Q: A lysine on one of the target's helices lies against aromatic rings from the binder, while polar side chains hydrogen-bond to its backbone. The target is a predicted transcriptional regulator, or possibly one domain of it, and the design is a 94-residue minibinder.

Target sequence: MSTIPDWMKDTLRSLRIKFGYSQSEAALLLGISKKTLQLWEKNSGVVSFSKMEVIEEVYNTPRDYIFFGDESAFSEIMKRRVI

Starting design: MSRIEKLIKEIQKIAKGYELRIFLVPKPILRYVLTFYLFVPEKELKKYKKLIEKQIKKYGIELKELEGFGEMIAGNLKLSKKEFEEAKKFLEKQ

Structure prediction before any mutation:
Amino acid sequence: MSTIPDWMKDTLRSLRIKFGYSQSEAALLLGISKKTLQLWEKNSGVVSFSKMEVIEEVYNTPRDYIFFGDESAFSEIMKRRVI
Amino acid sequence: MSRIEKLIKEIQKIAKGYELRIFLVPKPILRYVLTFYLFVPEKELKKYKKLIEKQIKKYGIELKELEGFGEMIAGNLKLSKKEFEEAKKFLEKQ
Repeated sequence: MSTIPDWMKDTLRSLRIKFGYSQSEAALLLGISKKTLQLWEKNSGVVSFSKMEVIEEVYNTPRDYIFFGDESAFSEIMKRRVI
Repeated sequence: MSRIEKLIKEIQKIAKGYELRIFLVPKPILRYVLTFYLFVPEKELKKYKKLIEKQIKKYGIELKELEGFGEMIAGNLKLSKKEFEEAKKFLEKQ
């Protein structure tokens, strides 16, 4: 099975926007505080495995399509990608 | 052309030379949403976000979220059912 390139994935922030949620709305659906969601959107590498399952359900997106890591690292990936 | 079709066309013009992804998401909790990701260099985020906001306001389409971060502008537009169907047909013809 081929691995999805990181540059084709969504970040937590882009997924939230894809579903039209404010941070407050998404935090409610995820069962976390708004402050926690803000931290996760900047660095989703801290998200636990059990919370990844909730994210998959709330955003209807399998984890293989979600970038878990620093948002700045995703920016560097986008800068360096080969089309 | 409907106003959503005009808006999509203007966003596509703004995005010329860059990658633009457009999504129509019909799930009930989204209530007829058009989402787009525009990939531009980080130093140009502010410029392109402003251009896009201007067009959204011009056509009176409801903006739910618009954020620039990293090398991406991500936007979400709330559409009526009619606008959603118009957008769907317009995009399918391209």

How do the two fit together?

A: The structures and binding effects all come from computation, so experiments might tell a different story. That lysine is K18. The binder lays its strands across the target helix carrying R13, S14, R16, I17 and K18, and also reaches target M78, K79 and R81. Each mutant is built on, and compared with, the best binder so far, the incumbent.

Q: What happens with F39->E and M72->I together? Binder F39 rests on target M78, and binder M72 on target S14.

A: The mutant ranks lower than the starting design and has no reliable predicted pose. Putting a charge beside the target's methionine may be costly, but the two effects cannot be separated.

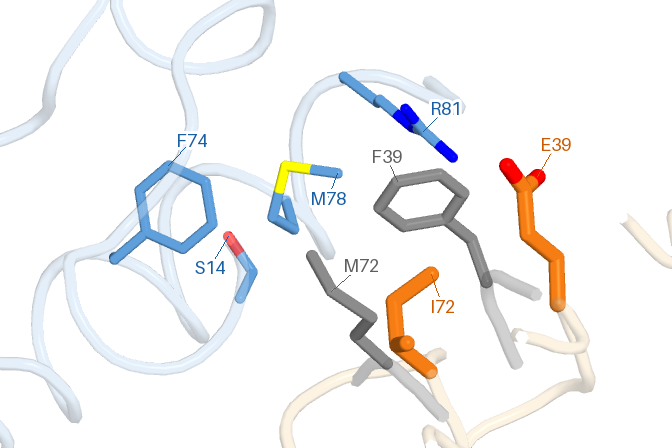
F39->E and M72->I, with old side chains in gray, new ones in orange, and target S14, F74, M78 and R81 in blue. These views use one predicted model apiece and draw its polar contacts as dashes; the discussion ignores those that don't recur across predictions.

Q: And Y37->H? This strand 2 tyrosine lies against target D10, S14 and K18, hydrogen-bonding to D10 and the S14 backbone.

A: Predicted binding is reduced. The new contacts are uncertain, but histidine is probably too short to reach where the tyrosine hydroxyl does.

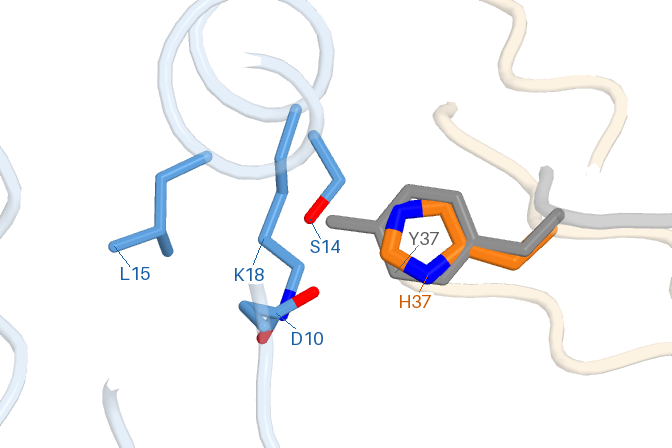
Y37->H beside target D10, S14, L15 and K18.

Q: Binder E19, in a loop, forms a salt bridge with target R81. What does E19->W do?

A: It is predicted to destabilize the complex, and no clear binding mode emerges. Tryptophan can stack on arginine, but that apparently does not replace the charge pairing.

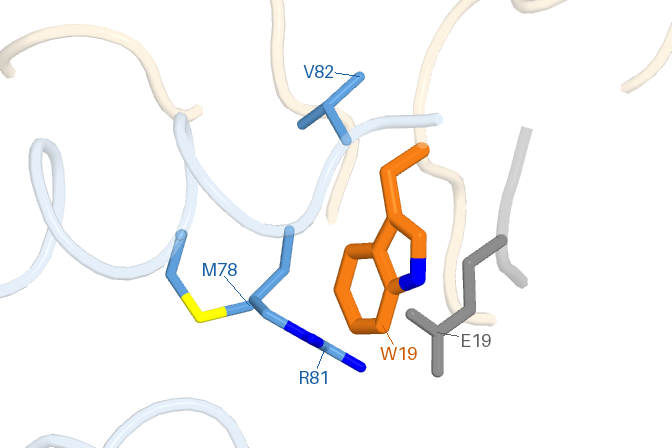
E19->W with target M78, R81 and V82.

Q: How about T35->Q with N76->E? Binder T35 touches target K18 and hydrogen-bonds to its backbone. Binder N76, on strand 4, bonds to the backbone of target I17 and K18 and touches I17 and G20.

A: This mutant scores below the incumbent and cannot be placed with confidence. Both side chains grow longer, and glutamate lacks asparagine's hydrogen-bond donor, so either could upset the backbone bonds.

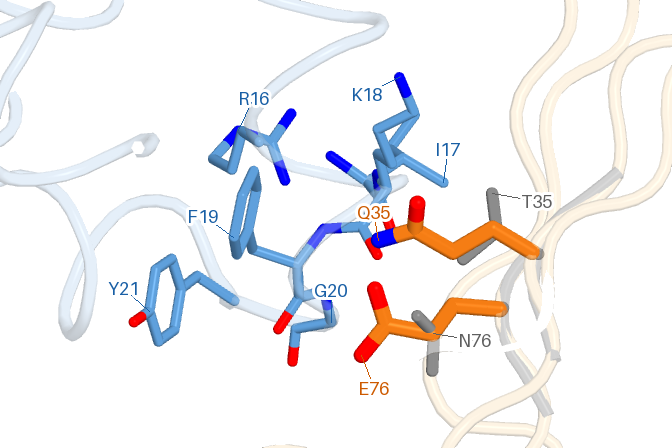
T35->Q and N76->E overlaid on the earlier pose, with target R16 through Y21.

Q: What about E71->G, in the binder loop where the glutamate leans on target K79?

A: Predicted binding is essentially unchanged, so the incumbent stays. The glycine only grazes target S75. Elsewhere, binder R21 hydrogen-bonds to the target W7 backbone, binder E42 bonds to target S75, and binder M72 meets target F74, perhaps offsetting the loss.

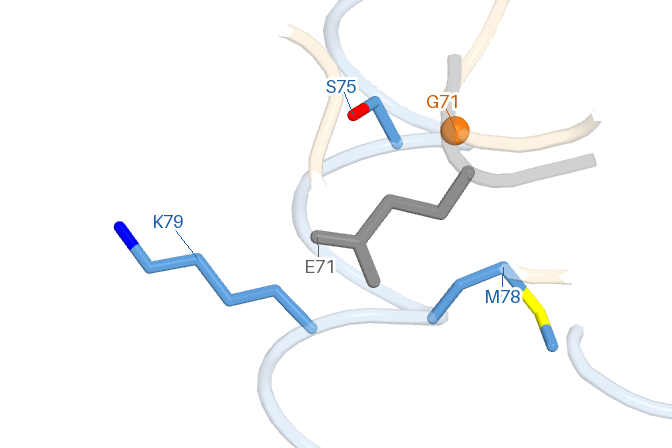
Binder E71->G near target S75, M78 and K79.

Q: Y37->L puts an aliphatic side chain where the ring meets target D10, S14 and K18. How does it fare?

A: It ranks lower, with no dependable pose. Leucine offers neither the flat ring nor the hydroxyl, which suggests that hydrophobicity alone is not enough here.

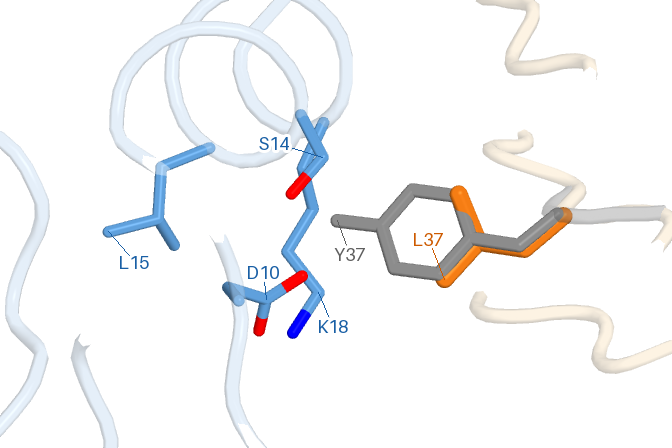
Y37->L overlaid on the earlier pose, with target D10, S14, L15 and K18.

Q: Suppose E19->K reverses the charge facing target R81, while G70->E replaces a loop glycine that just brushes target S75?

A: The pair is predicted to destabilize the complex, and its contacts are unresolved. Repulsion between lysine and R81 is plausible, though the new glutamate could also contribute.

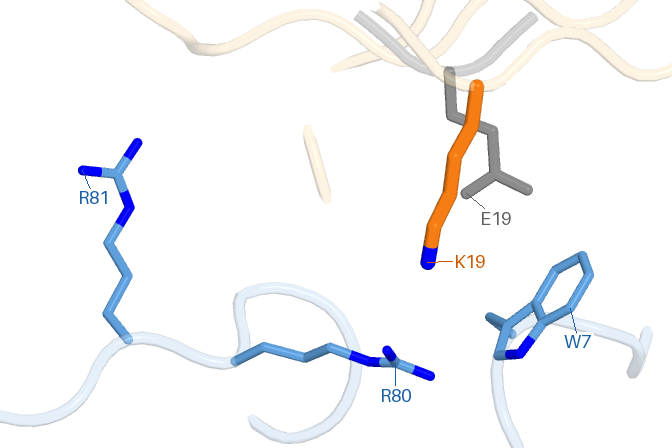
E19->K with target W7, R80 and R81.

Q: What of L30->K with E42->Q? Binder L30 sits in a loop against target F19, and binder E42, in helix 2, hardly reaches target K79.

A: Predicted binding is improved, and this mutant becomes the incumbent. Neither new side chain holds a lasting contact with the target, although binder R21 gains a hydrogen bond to the target W7 backbone and binder E71 settles against target S75. The contacts do not clearly explain the gain, and neither substitution can be credited alone.

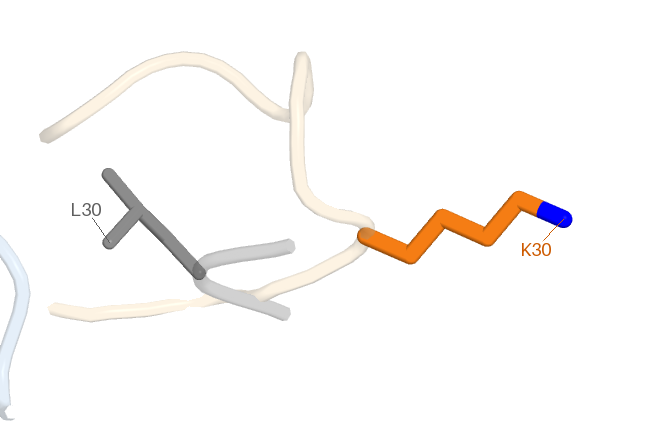
L30->K, with the old binder overlaid on the new pose.

Q: Binder F23, on strand 1, lies against target K18, and binder N76 bonds to the nearby target backbone. What follows from F23->E with N76->E?

A: The mutant scores far below the new incumbent, with no trustworthy pose. An acid could in principle pair with K18, but any such benefit seems outweighed by losing the ring, the amide donor, or both.

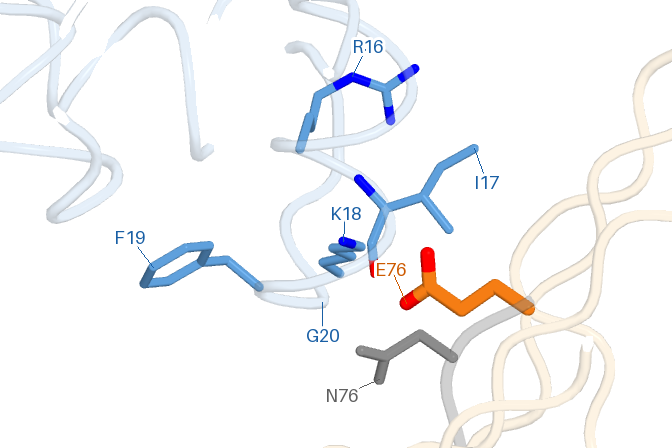
N76->E with target R16, I17, K18, F19 and G20.

Q: And F23->Y with N76->L, uncharged replacements at those same contacts around target I17 and K18?

A: Predicted binding is greatly reduced, and the binder's placement is uncertain. Leucine cannot make asparagine's side-chain hydrogen bonds, a likely cause, though the tyrosine's added hydroxyl cannot be excluded.

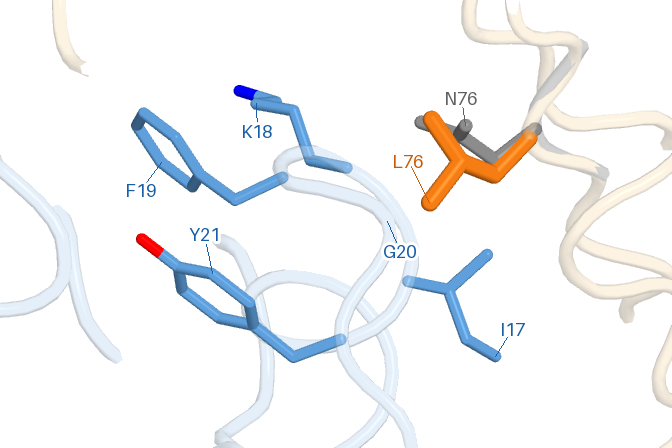
N76->L overlaid on the earlier pose, with target I17 through Y21.

Q: On strand 3, binder F69 covers target R13, S14 and I17. What is the effect of F69->D?

A: It is predicted to destabilize the complex severely. No firm pose shows the new contacts, but a small charged group presumably leaves I17 poorly covered, even with an arginine nearby to pair with.

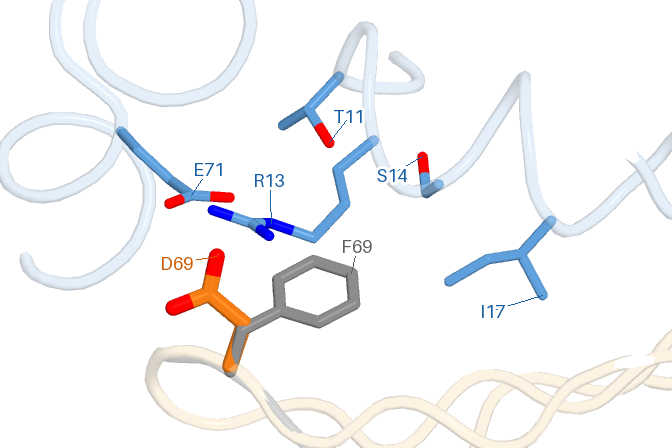
F69->D overlaid on the earlier pose, with target T11, R13, S14, I17 and E71.

Q: Binder A74, on strand 4, also touches target I17. How does A74->M compare?

A: It ranks far lower and yields no convincing arrangement. Alanine probably lets the sheet approach the helix closely, leaving no room for methionine.

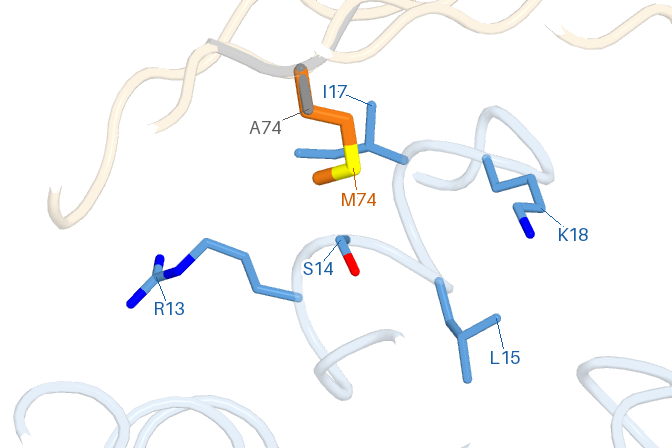
A74->M overlaid on the earlier pose, with target R13, S14, I17 and K18.

Q: T35->S removes a methyl group from the strand 2 residue that touches target K18 and bonds to its backbone. What results?

A: Predicted binding is greatly improved, and the substitution joins the incumbent. Serine keeps both interactions with K18, and binder Y37 gains a further hydrogen bond to target S14. Losing the methyl may let the strand seat better while preserving the hydroxyl.

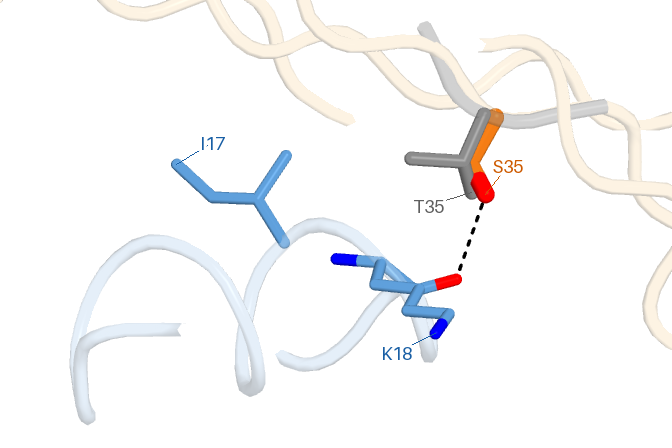
T35->S beside target I17 and K18.

Q: What about G75->Q, where the binder's strand 4 only skims target I17?

A: That mutant scores far below the incumbent, without a reliable pose. As at neighbouring position 74, space may be tight, or the binder's own fold may depend on glycine.

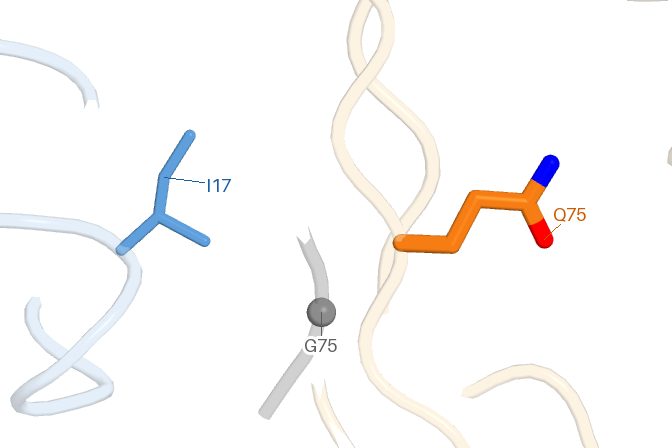
G75->Q with target I17.

Q: F23->H changes the ring lying against target K18. Where does it rank?

A: About level with the incumbent, so F23 stays. Histidine still rests on K18. Binder K27 gains a hydrogen bond to the target F19 backbone, while binder S35 loses its bond to the K18 backbone. A smaller, more polar ring appears adequate for this contact.

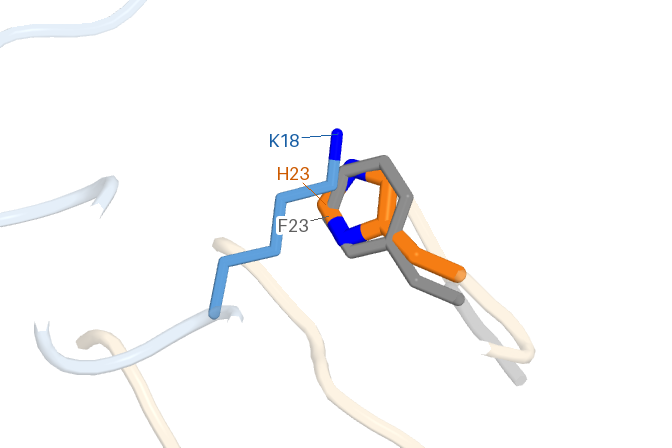
F23->H with target K18.

Q: In the incumbent, binder E19 pairs with target R81, and binder loop residue R31 hydrogen-bonds to the target G20 backbone. What do E19->L and R31->A do together?

A: They are predicted to destabilize the complex strongly, leaving its geometry in doubt. Each removes a polar group that engages the target, so either or both could be responsible.

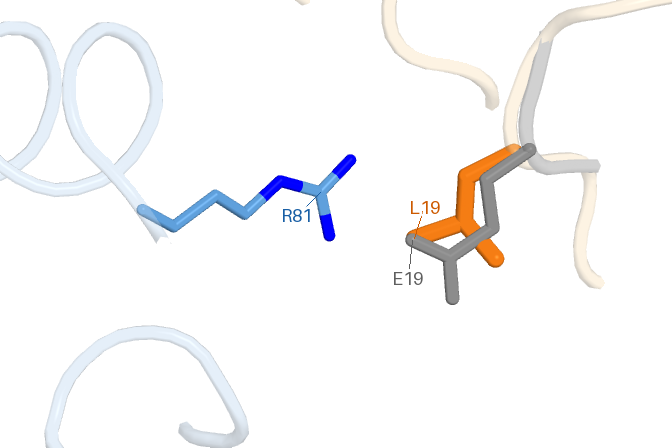
E19->L overlaid on the earlier pose, with target R81.

Q: And N76->H on its own, replacing the amide that bonds to the backbone of target I17 and K18?

A: Predicted binding is sharply reduced, with no well-defined pose. Here the loss belongs to position 76 alone. Histidine can donate a hydrogen bond, so the site probably also needs asparagine's size and geometry.

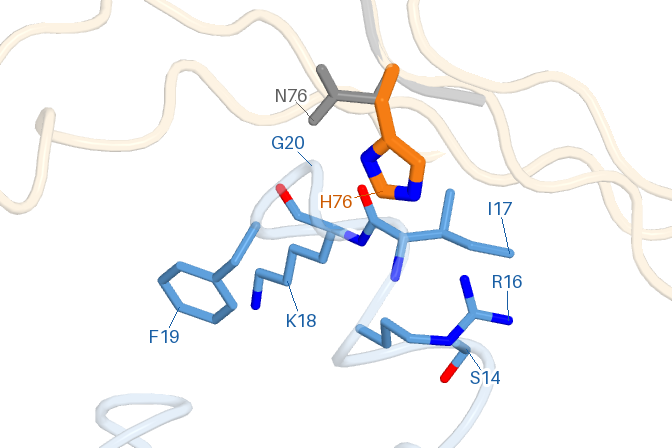
N76->H overlaid on the earlier pose, with target S14 and R16 through G20.

Q: Binder Y37 now hydrogen-bonds to target D10 and S14 and still lies against K18. How does Y37->K do?

A: It ranks far lower, and its contacts cannot be assigned. Lysine might pair with D10, but it gives up the ring and brings a positive charge near K18, which likely costs more.

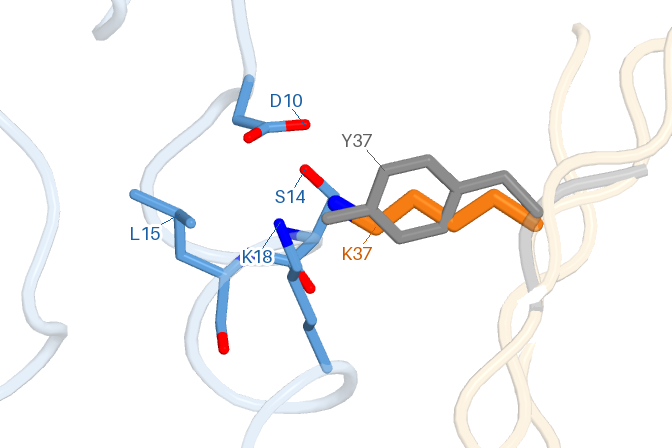
Y37->K overlaid on the earlier pose, with target D10, S14, L15 and K18.

Q: What does G70->A do, at the binder loop glycine that scarcely meets target S75?

A: It is predicted to stabilize the complex and is carried forward. The alanine rests against S75, binder E65 gains a salt bridge with target R16, and binder F69 reaches the target's E71. The methyl may fill a small gap and steady the loop.

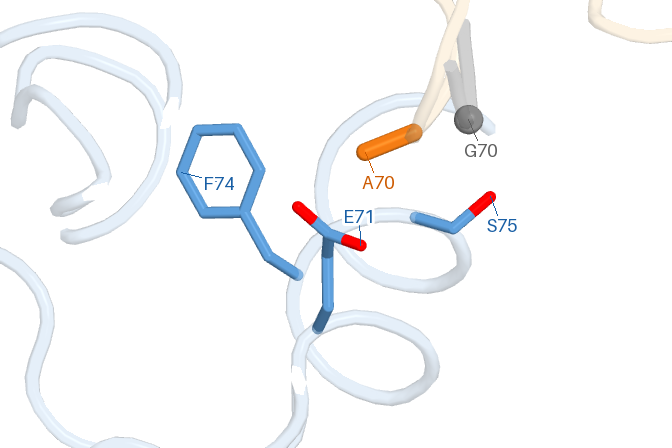
G70->A with target E71, F74 and S75.

Q: Which design is best overall?

A: The one carrying L30->K, T35->S, E42->Q and G70->A. It ranks far higher than the start, and its interface is predicted with confidence. In it, binder Q42 hydrogen-bonds to target S75, and binder V25 lies against target F19.

Final design: MSRIEKLIKEIQKIAKGYELRIFLVPKPIKRYVLSFYLFVPQKELKKYKKLIEKQIKKYGIELKELEGFAEMIAGNLKLSKKEFEEAKKFLEKQ

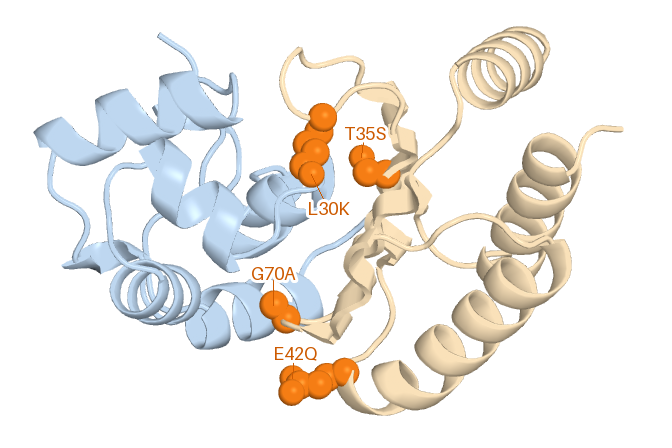
The whole final complex, with the target in pale blue, the binder in pale orange, and side chains that differ from the start as orange spheres.

Q: So what does this target want from a binder?

A: The predictions favor a sheet fitted closely over target S14, I17 and K18. On the binder, that means tyrosine at 37 to combine packing with hydrogen bonds, asparagine at 76 and serine at 35 to bond to the target backbone, and phenylalanine at 69 to cover the helix. Position 23 accepts either phenylalanine or histidine against K18. Small residues suit the close approaches, with alanine at 70 and 74 and glycine at 75.

Around that core, the favored design pairs binder glutamates 19, 65 and 67 with target arginines and keeps binder F39 on target M78, although 65 and 67 are never varied and 39 never alone. The predictions argue against giving up the acid at 19, adding bulk at 74 or 75, replacing the amide at 76, or trading the rings at 37 and 69 for charges, even when an opposite charge lies close by on the target.